# Binding a strand edge and helical flank of a YraN family protein

An exposed β-strand edge offers backbone hydrogen bonds that almost any sequence can make, so recognition has to come from the side chains around it. On this target, a YraN family protein from a Chloroflexota bacterium, the edge lies beside a leucine-rich helical surface bordered by charges. A binder has to pair with the strand, cover the leucines and accommodate those charges at once.

Target sequence: MSLLTRRRRRLGEAGEDLAAELLRGQGWEVTARNFRCRQGEIDLVCRRGGEVALVEVKTRLGAGHGAPVEALDGSKRRAMAGCLAEYRAATGWRGPVRFRLVGISLEVLDDVLA

Starting 76-residue minibinder: DKRVIDFLFKLSGRAPKRIEKRVKKLLKELGENKPVTVEYIIRVEKNKYEIKIYVYPDGSSKSVRKVTLTIAVLDL

The predicted pose of the binder on its target:
């Protein structure tokens, strides 16, 4: 594994940590990380009262102006839906579940006055 | 400017320092290991937060670097 790949992996992990802290501040409990299933992986599984959120976290560098969260493609949506079925089977959860995307974009500007 | 901090802190309760710690960790992974003065400007749209951070590189007081961190939460 290259040094660049390790740095990108560490950046992704830091982004997931930030997302988890933000969600905890909103009252969510993070009940699982990197929940693996046959169709893919869910970055964060969160619970708040009677609901569950299946959360994907994307961390990007050099995002453009207004660095918005881009929508998940159909392949990823299907993978998350498949992982929902596995989550229900593993935990017995029958309540509401929502899918959630947390996008984290970082832009560095050097033109700020000293 | 403390306006930047208020919304996140109200939403996160005791988590403001924990959020700041995670932001600093993220910056460190990008190679920013300098002392950081943090001013938060939080623009709040439905499920979107923008955080502006000022960084002084290498302990120098001669330049200020602005880091904009955008955090967006989208329900699908």
């Amino acid at each position: 594994m290259s040094l660049l790949t390790r740095r990108r992996r560490r950046l992704g992990e830091a982004g997931e940590d930030l997302a988890a802290e933000l969600l905890r501040g909103q009252g969510w409990e993070v009940t699982a990380r990197n929940f693996r299933c046959r169709q893919g992986e869910i970055d964060l599984v969160c619970r708040r009262g009677g609901e569950v959120a299946l959360v994907e976290v994307k961390t990007r560098l050099g995002a453009g102006h207004g660095a918005p969260v881009e929508a998940l493609d159909g392949s990823k949506r299907r993978a998350m839906a498949g992982c929902l079925a596995e989550y229900r089977a593993a935990t017995g959860w029958r309540g509401p579940v929502r899918f959630r995307l947390v996008g984290i974009s970082l832009e560095v500007l050097d033109d700020v006055l000293a | 400017d403390k306006r930047v901090i208020d919304f996140l802190f109200k939403l996160s309760g005791r988590a403001p320092k924990r959020i700041e710690k995670r932001v600093k960790k993220l910056l460190k992974e990008l190679g920013e290991n300098k002392p950081v003065t943090v001013e938060y400007i939080i623009r709040v749209e439905k499920n979107k937060y923008e955080i502006k951070i000022y960084v002084y590189p290498d302990g120098s007081s001669k330049s200020v670097r602005k880091v904009t961190l955008t955090i967006a939460v989208l329900d699908l």

The structures and all effects on binding were predicted by computation, and none was measured. Each design was compared with the parent, the best design up to that point. Edited residues always belong to the binder, and target residues are labelled as such.

## The paired strand and its neighboring helix

The starting binder laid its third strand along target residues 99–109 and its second helix against the target's first. Changing Lys66 to Leu and Ala72 to Asp was strongly favored by the calculation. Both positions kept their backbone hydrogen bonds. Leu66 lay against target Leu109, a plausible hydrophobic gain, whereas the lysine had touched target Val112. Asp72 gave up alanine's contact with target Val69. Neither edit was tested alone, and both were carried forward.

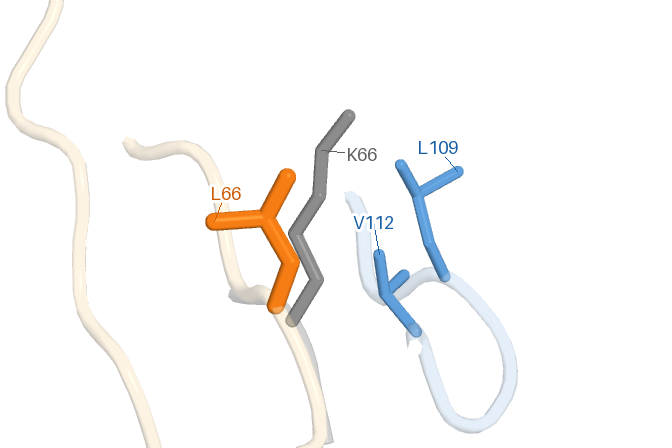
Lys66 to Leu near target Leu109 and Val112, with the old side chain gray, the new one orange and target residues blue. Only one of the repeated predictions is pictured each time, with dashes for its possible hydrogen bonds; the text goes by what most predictions agree on, which may be fewer bonds.

Glu29 to Lys, with Ser63 to Ala, was expected to hurt. The helix's glutamate had formed a salt bridge with target Arg10, touched target Leu11 and made a backbone hydrogen bond to target Arg7. Lysine kept only a contact with that Arg10, placing like charges together. This seemed the likelier cause, since loop position 63 only grazed the target either way.

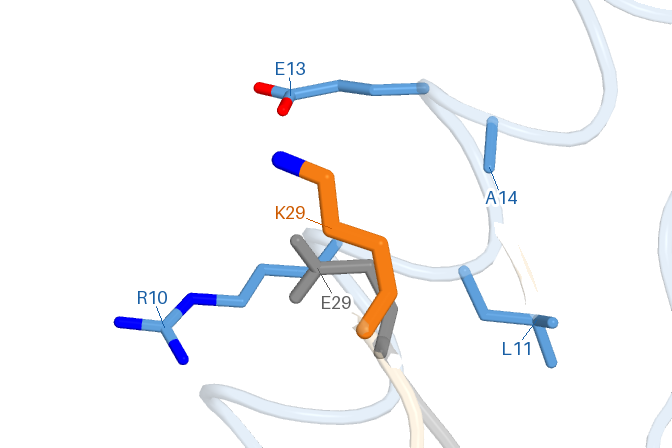
Glu29 to Lys beside target Arg10, Leu11, Glu13 and Ala14.

## The strand's hydrophobic face and its ends

The calculation strongly disfavored Val64 to Arg with Ile71 to Trp, and could not place the binder reliably. In the parent, Val64 had paired with the backbone of target Val112, and Ile71 had nestled among target Leu18, Leu22 and Ile104. An indole ring may have been too large for that space.

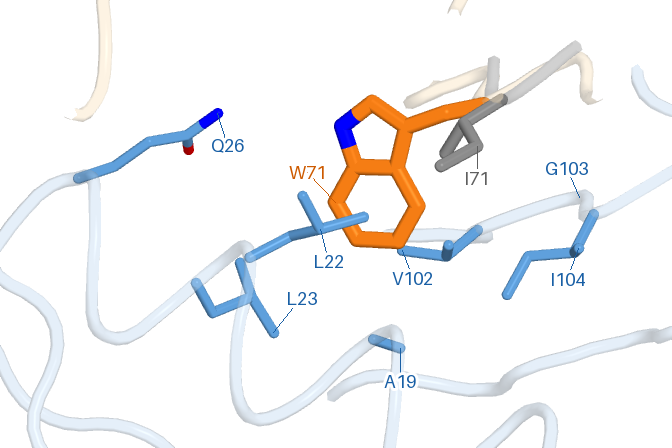
Ile71 to Trp among target residues including Leu22, Leu23, Val102 and Ile104.

A design combining Arg65 to Glu, Val67 to Ala and Leu76 to Lys was disfavored. Position 65 shifted from target Val108 to Leu109, while Ala67 still reached target Val108. Terminal Lys76 kept its backbone bond to target Phe99 but traded leucine's packing against target Leu72 and Phe99 for contact with target Ala71. Poorer hydrophobic cover may have contributed.

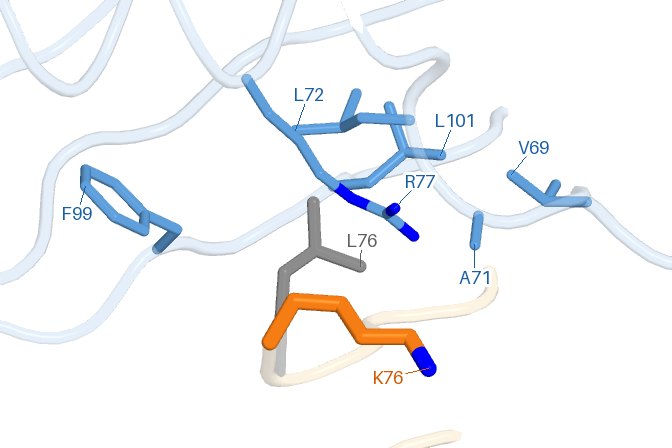
Leu76 to Lys near target Ala71, Leu72, Arg77 and Phe99.

Ile71 to Ser together with Leu74 to Ile was expected to hurt badly, and no dependable binding mode emerged. Serine would leave the hydrophobic patch under position 71 poorly covered. Leu74 had rested on target Pro68 and Leu101, where a β-branched replacement might also have fitted badly.

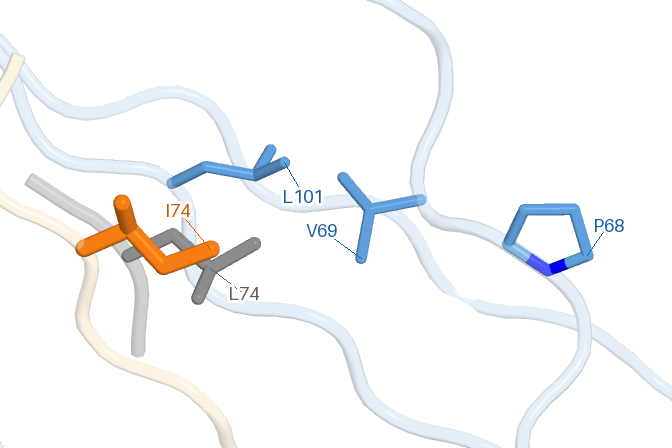
Leu74 to Ile near target Pro68, Val69 and Leu101.

## The helix face and the middle of the strand

Replacing Ile19 with Glu and Leu27 with Ala was disfavored by the calculation. Ile19 had touched target Leu18 and Glu21, and Leu27 had brushed target Leu106, but neither replacement held a contact. Binder Arg22 also lost its salt bridge to target Asp17. An acid facing this partly greasy, partly acidic surface probably loosened the helix.

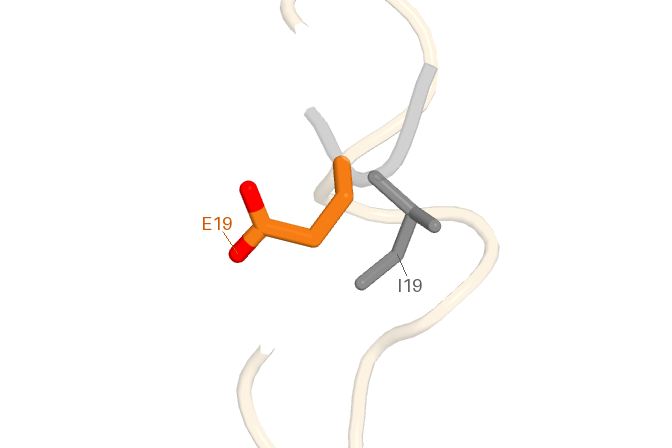
Ile19 to Glu, with the old binder laid onto the new pose and no target residue close enough to draw.

Leu69 to Asn, paired with Asp72 to Met, was strongly disfavored and left the binder's position uncertain. Leu69 had covered target Ile104 and Leu106, and burying an amide there would be costly. Asp72 had contributed only backbone pairing with target Gly103, so methionine's effect was harder to judge.

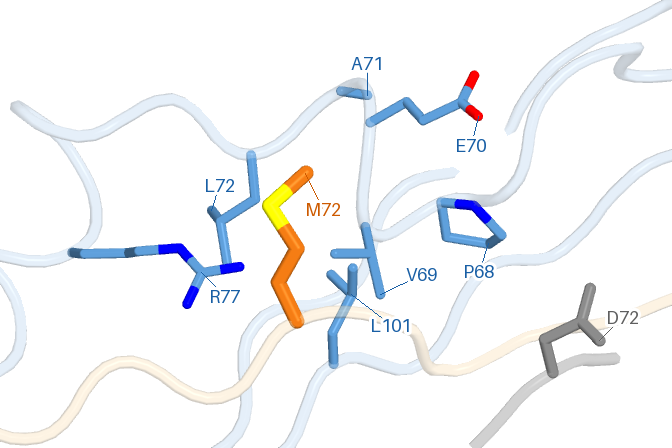
Asp72 to Met, with the variant laid onto the earlier design's pose near target Pro68, Val69 and Leu101.

Leu69 to Ile with Leu76 to Ala made no appreciable difference to predicted binding. Ile69 retained target Leu106 but lost Ile104, while Ala76 still met target Leu72 and Phe99. These nonpolar replacements appeared tolerable, but the parent was kept.

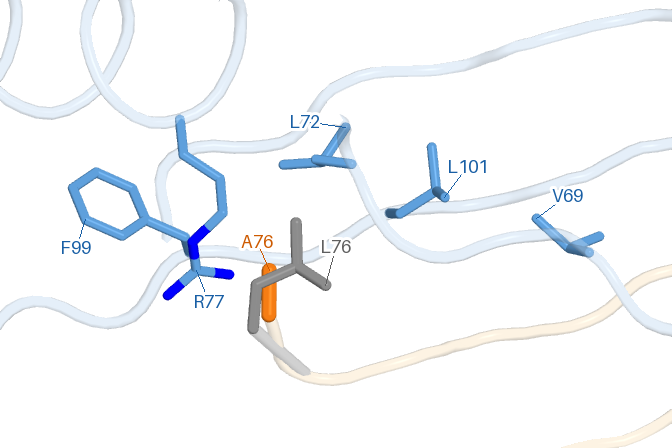
Leu76 to Ala near target Leu72, Phe99 and Leu101.

## The entry loop and the strand's other face

Val64 to Arg, Asp72 to Val and Asp75 to Trp were together expected to hurt. Arg64 lost the backbone bond to target Val112, while Val72 added contacts with target Gly66 and Pro68. Trp75 leaned on target Arg100 but could not replace aspartate's salt bridges to target Arg98 and Arg100, a likely cost.

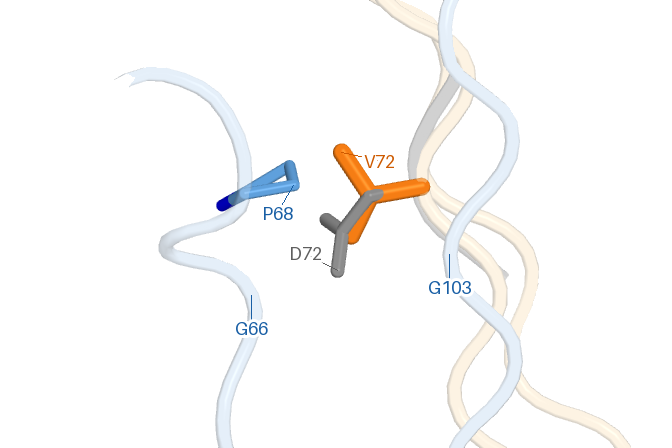
Asp72 to Val near target Gly66, Pro68 and Gly103.

The calculation favored Val64 to Arg when combined with Arg65 to Lys and Asp72 to Asn. The contacts did not explain why: positions 64 and 65 let go of target Val112 and Val108, and Asn72 simply kept the backbone bond to target Gly103. All three edits entered the parent. Arg64 was evidently acceptable, which pointed to its companion edits in the earlier losses.

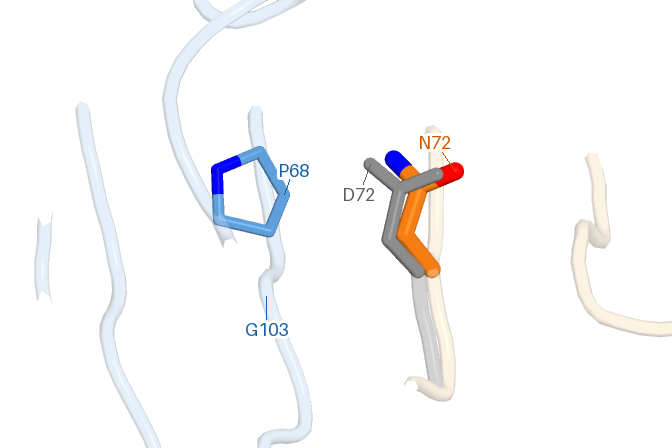
Asp72 to Asn near target Pro68 and Gly103.

## Where helix and strand meet the target together

Glu29 to Asp with Leu69 to Phe was expected to hurt considerably. The shorter acid kept the salt bridge to target Arg10 but no longer reached target Leu11. Phe69 kept target Leu106 and added Leu18, while binder Arg22 and Val23 lost that same Leu18. The ring may have crowded the helix away.

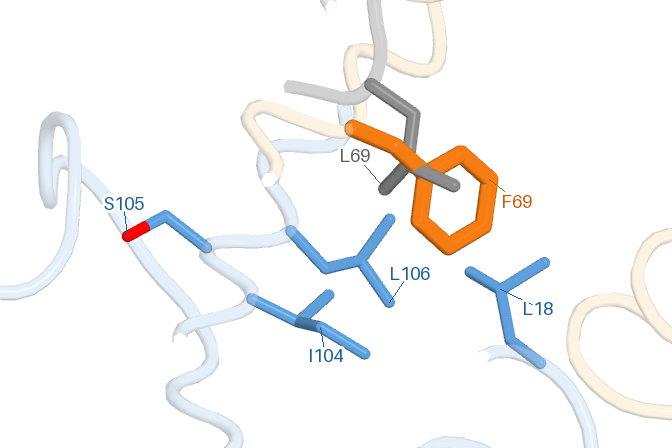
Leu69 to Phe among target Leu18, Ile104, Ser105 and Leu106.

A design with Lys28 to Gln and Thr70 to Asn was strongly disfavored. Position 28 made no lasting contact in either form. Asn70 kept the backbone bond to target Ser105 and touched target His65, while binder Val23 and Leu27 lost target Leu18 and Leu106, respectively. Asparagine suits β-strands less well than threonine does, which may have unsettled the packing.

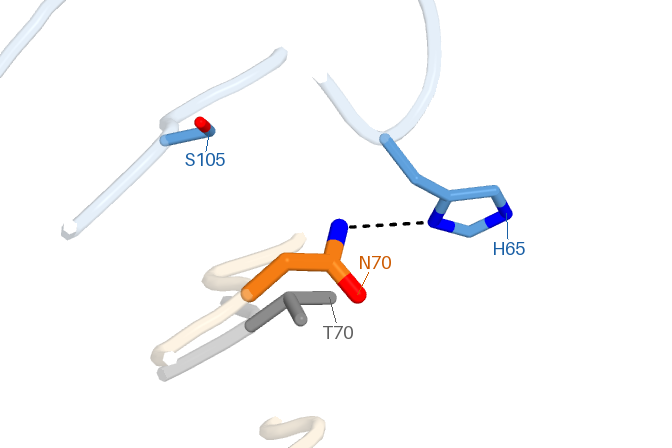
Thr70 to Asn beside target His65 and Ser105.

Ile71 to Val with Val73 to Ile was expected to help, and both edits were retained. Val71 kept target Leu22 and Ile104 but released Leu18, and Ile73 covered target Arg100 and Val102 as valine had. Binder Ile19 now reached target Leu22, and binder Asn47 hydrogen-bonded to target Gln26 and Arg100. Moving a little bulk along the strand may have let the binder seat better.

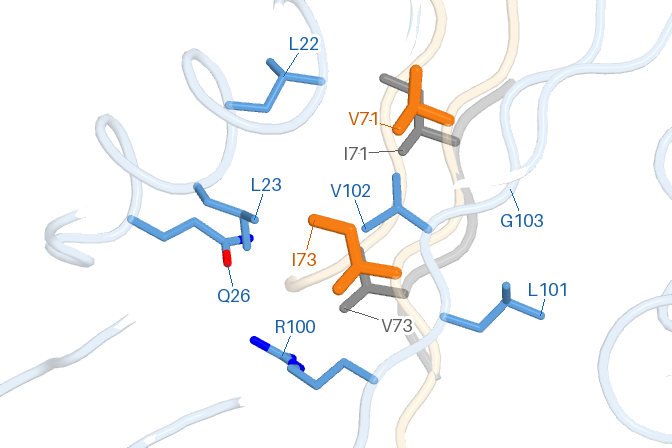
Ile71 to Val and Val73 to Ile near target Leu22, Leu23, Arg100 and Val102.

## Polar positions along the rim

The calculation strongly disfavored Glu29 to Thr with Thr70 to Asn. Thr29 preserved glutamate's packing and backbone bond but lacked the charge to pair with target Arg10. Asn70 still bonded to target Ser105, yet binder Val23 and Leu27 again lost their hydrophobic partners. Either edit could have been responsible.

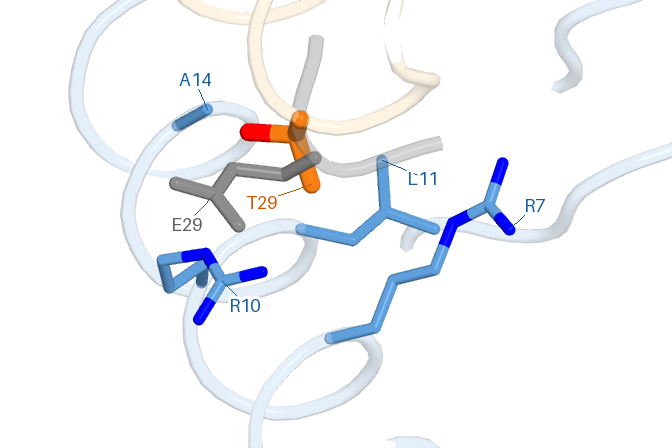
Glu29 to Thr near target Arg7, Arg10, Leu11 and Ala14.

Thr68 to Ile, Thr70 to Asn and Asn72 to Asp were jointly expected to hurt. Their backbone bonds to target Glu107, Ser105 and Gly103 all survived, so local contacts gave no explanation. Binder Leu27 lost target Leu106, as in every design carrying Asn70.

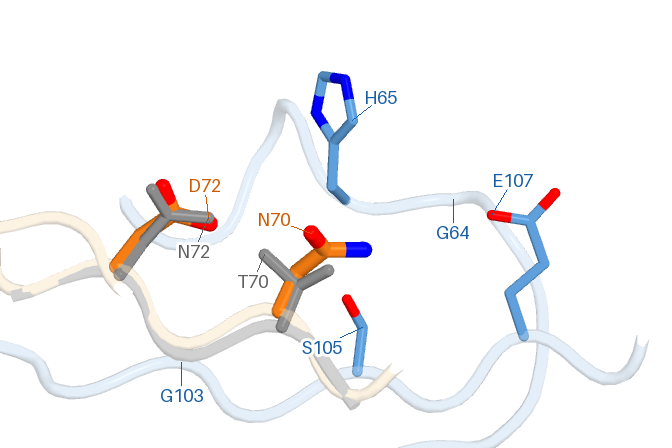
Thr70 to Asn and Asn72 to Asp near target His65, Gly103, Ser105 and Glu107.

Val38 to Ser with Thr68 to Ile was strongly disfavored. Position 38, on the first strand, stayed clear of the target, and Ile68 kept the backbone bond to target Glu107. However, binder Ile19 and Val23 lost target Leu18, and binder Arg18 lost its salt bridge to target Glu21. Serine might have weakened the binder's own fold, though the edits were not separated.

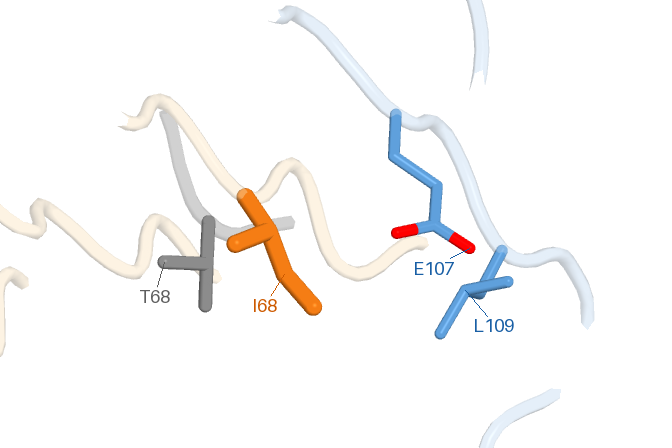
Thr68 to Ile near target Glu107 and Leu109.

## The complete interface

The best design was the one that introduced Val71 and Ile73, and it also carried Arg64, Lys65, Leu66 and Asn72. The calculation strongly favored it over the start and modelled its interface with confidence.

Final sequence: DKRVIDFLFKLSGRAPKRIEKRVKKLLKELGENKPVTVEYIIRVEKNKYEIKIYVYPDGSSKSRKLVTLTVNILDL

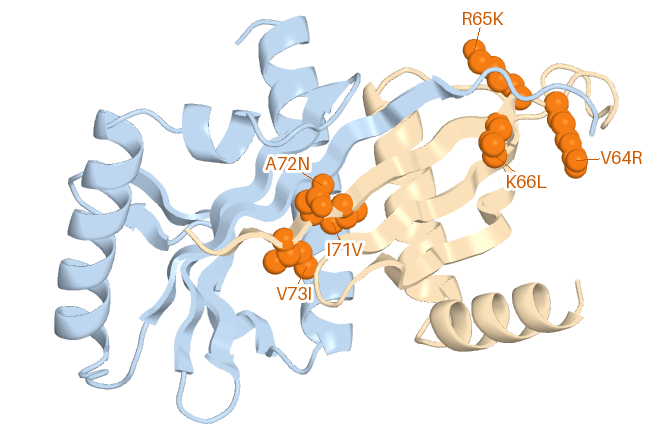
The final complex, with the target pale blue, the binder pale orange and side chains that differ from the start as orange spheres.

The predictions favored a binder whose even positions from 66 to 76 paired with the target backbone from Leu109 to Phe99. Along that strand they favored medium aliphatic side chains: Leu66, Leu or Ile at 69 over target Leu106, Val71 against target Leu22 and Ile104, Ile73 over target Val102, and Leu74 against target Leu101. Position 76 accepted Leu or Ala, while the best design had threonines at 68 and 70 and Asn at 72.

On the helix, Ile19, Val23, Leu27 and Leu30 supplied hydrophobic cover for the target's leucines. The favored charges complemented the rim: Glu29 with target Arg10, Asp75 with target Arg98 and Arg100, and Arg18 and Arg22 with target Glu21 and Asp17.

The predictions argued against aromatic or polar residues at 69 and 71, Asn at 70, Ile at 68, an acid at 19, and replacing Glu29 or Asp75. Because every design combined edits, these preferences remain inferences about the individual positions.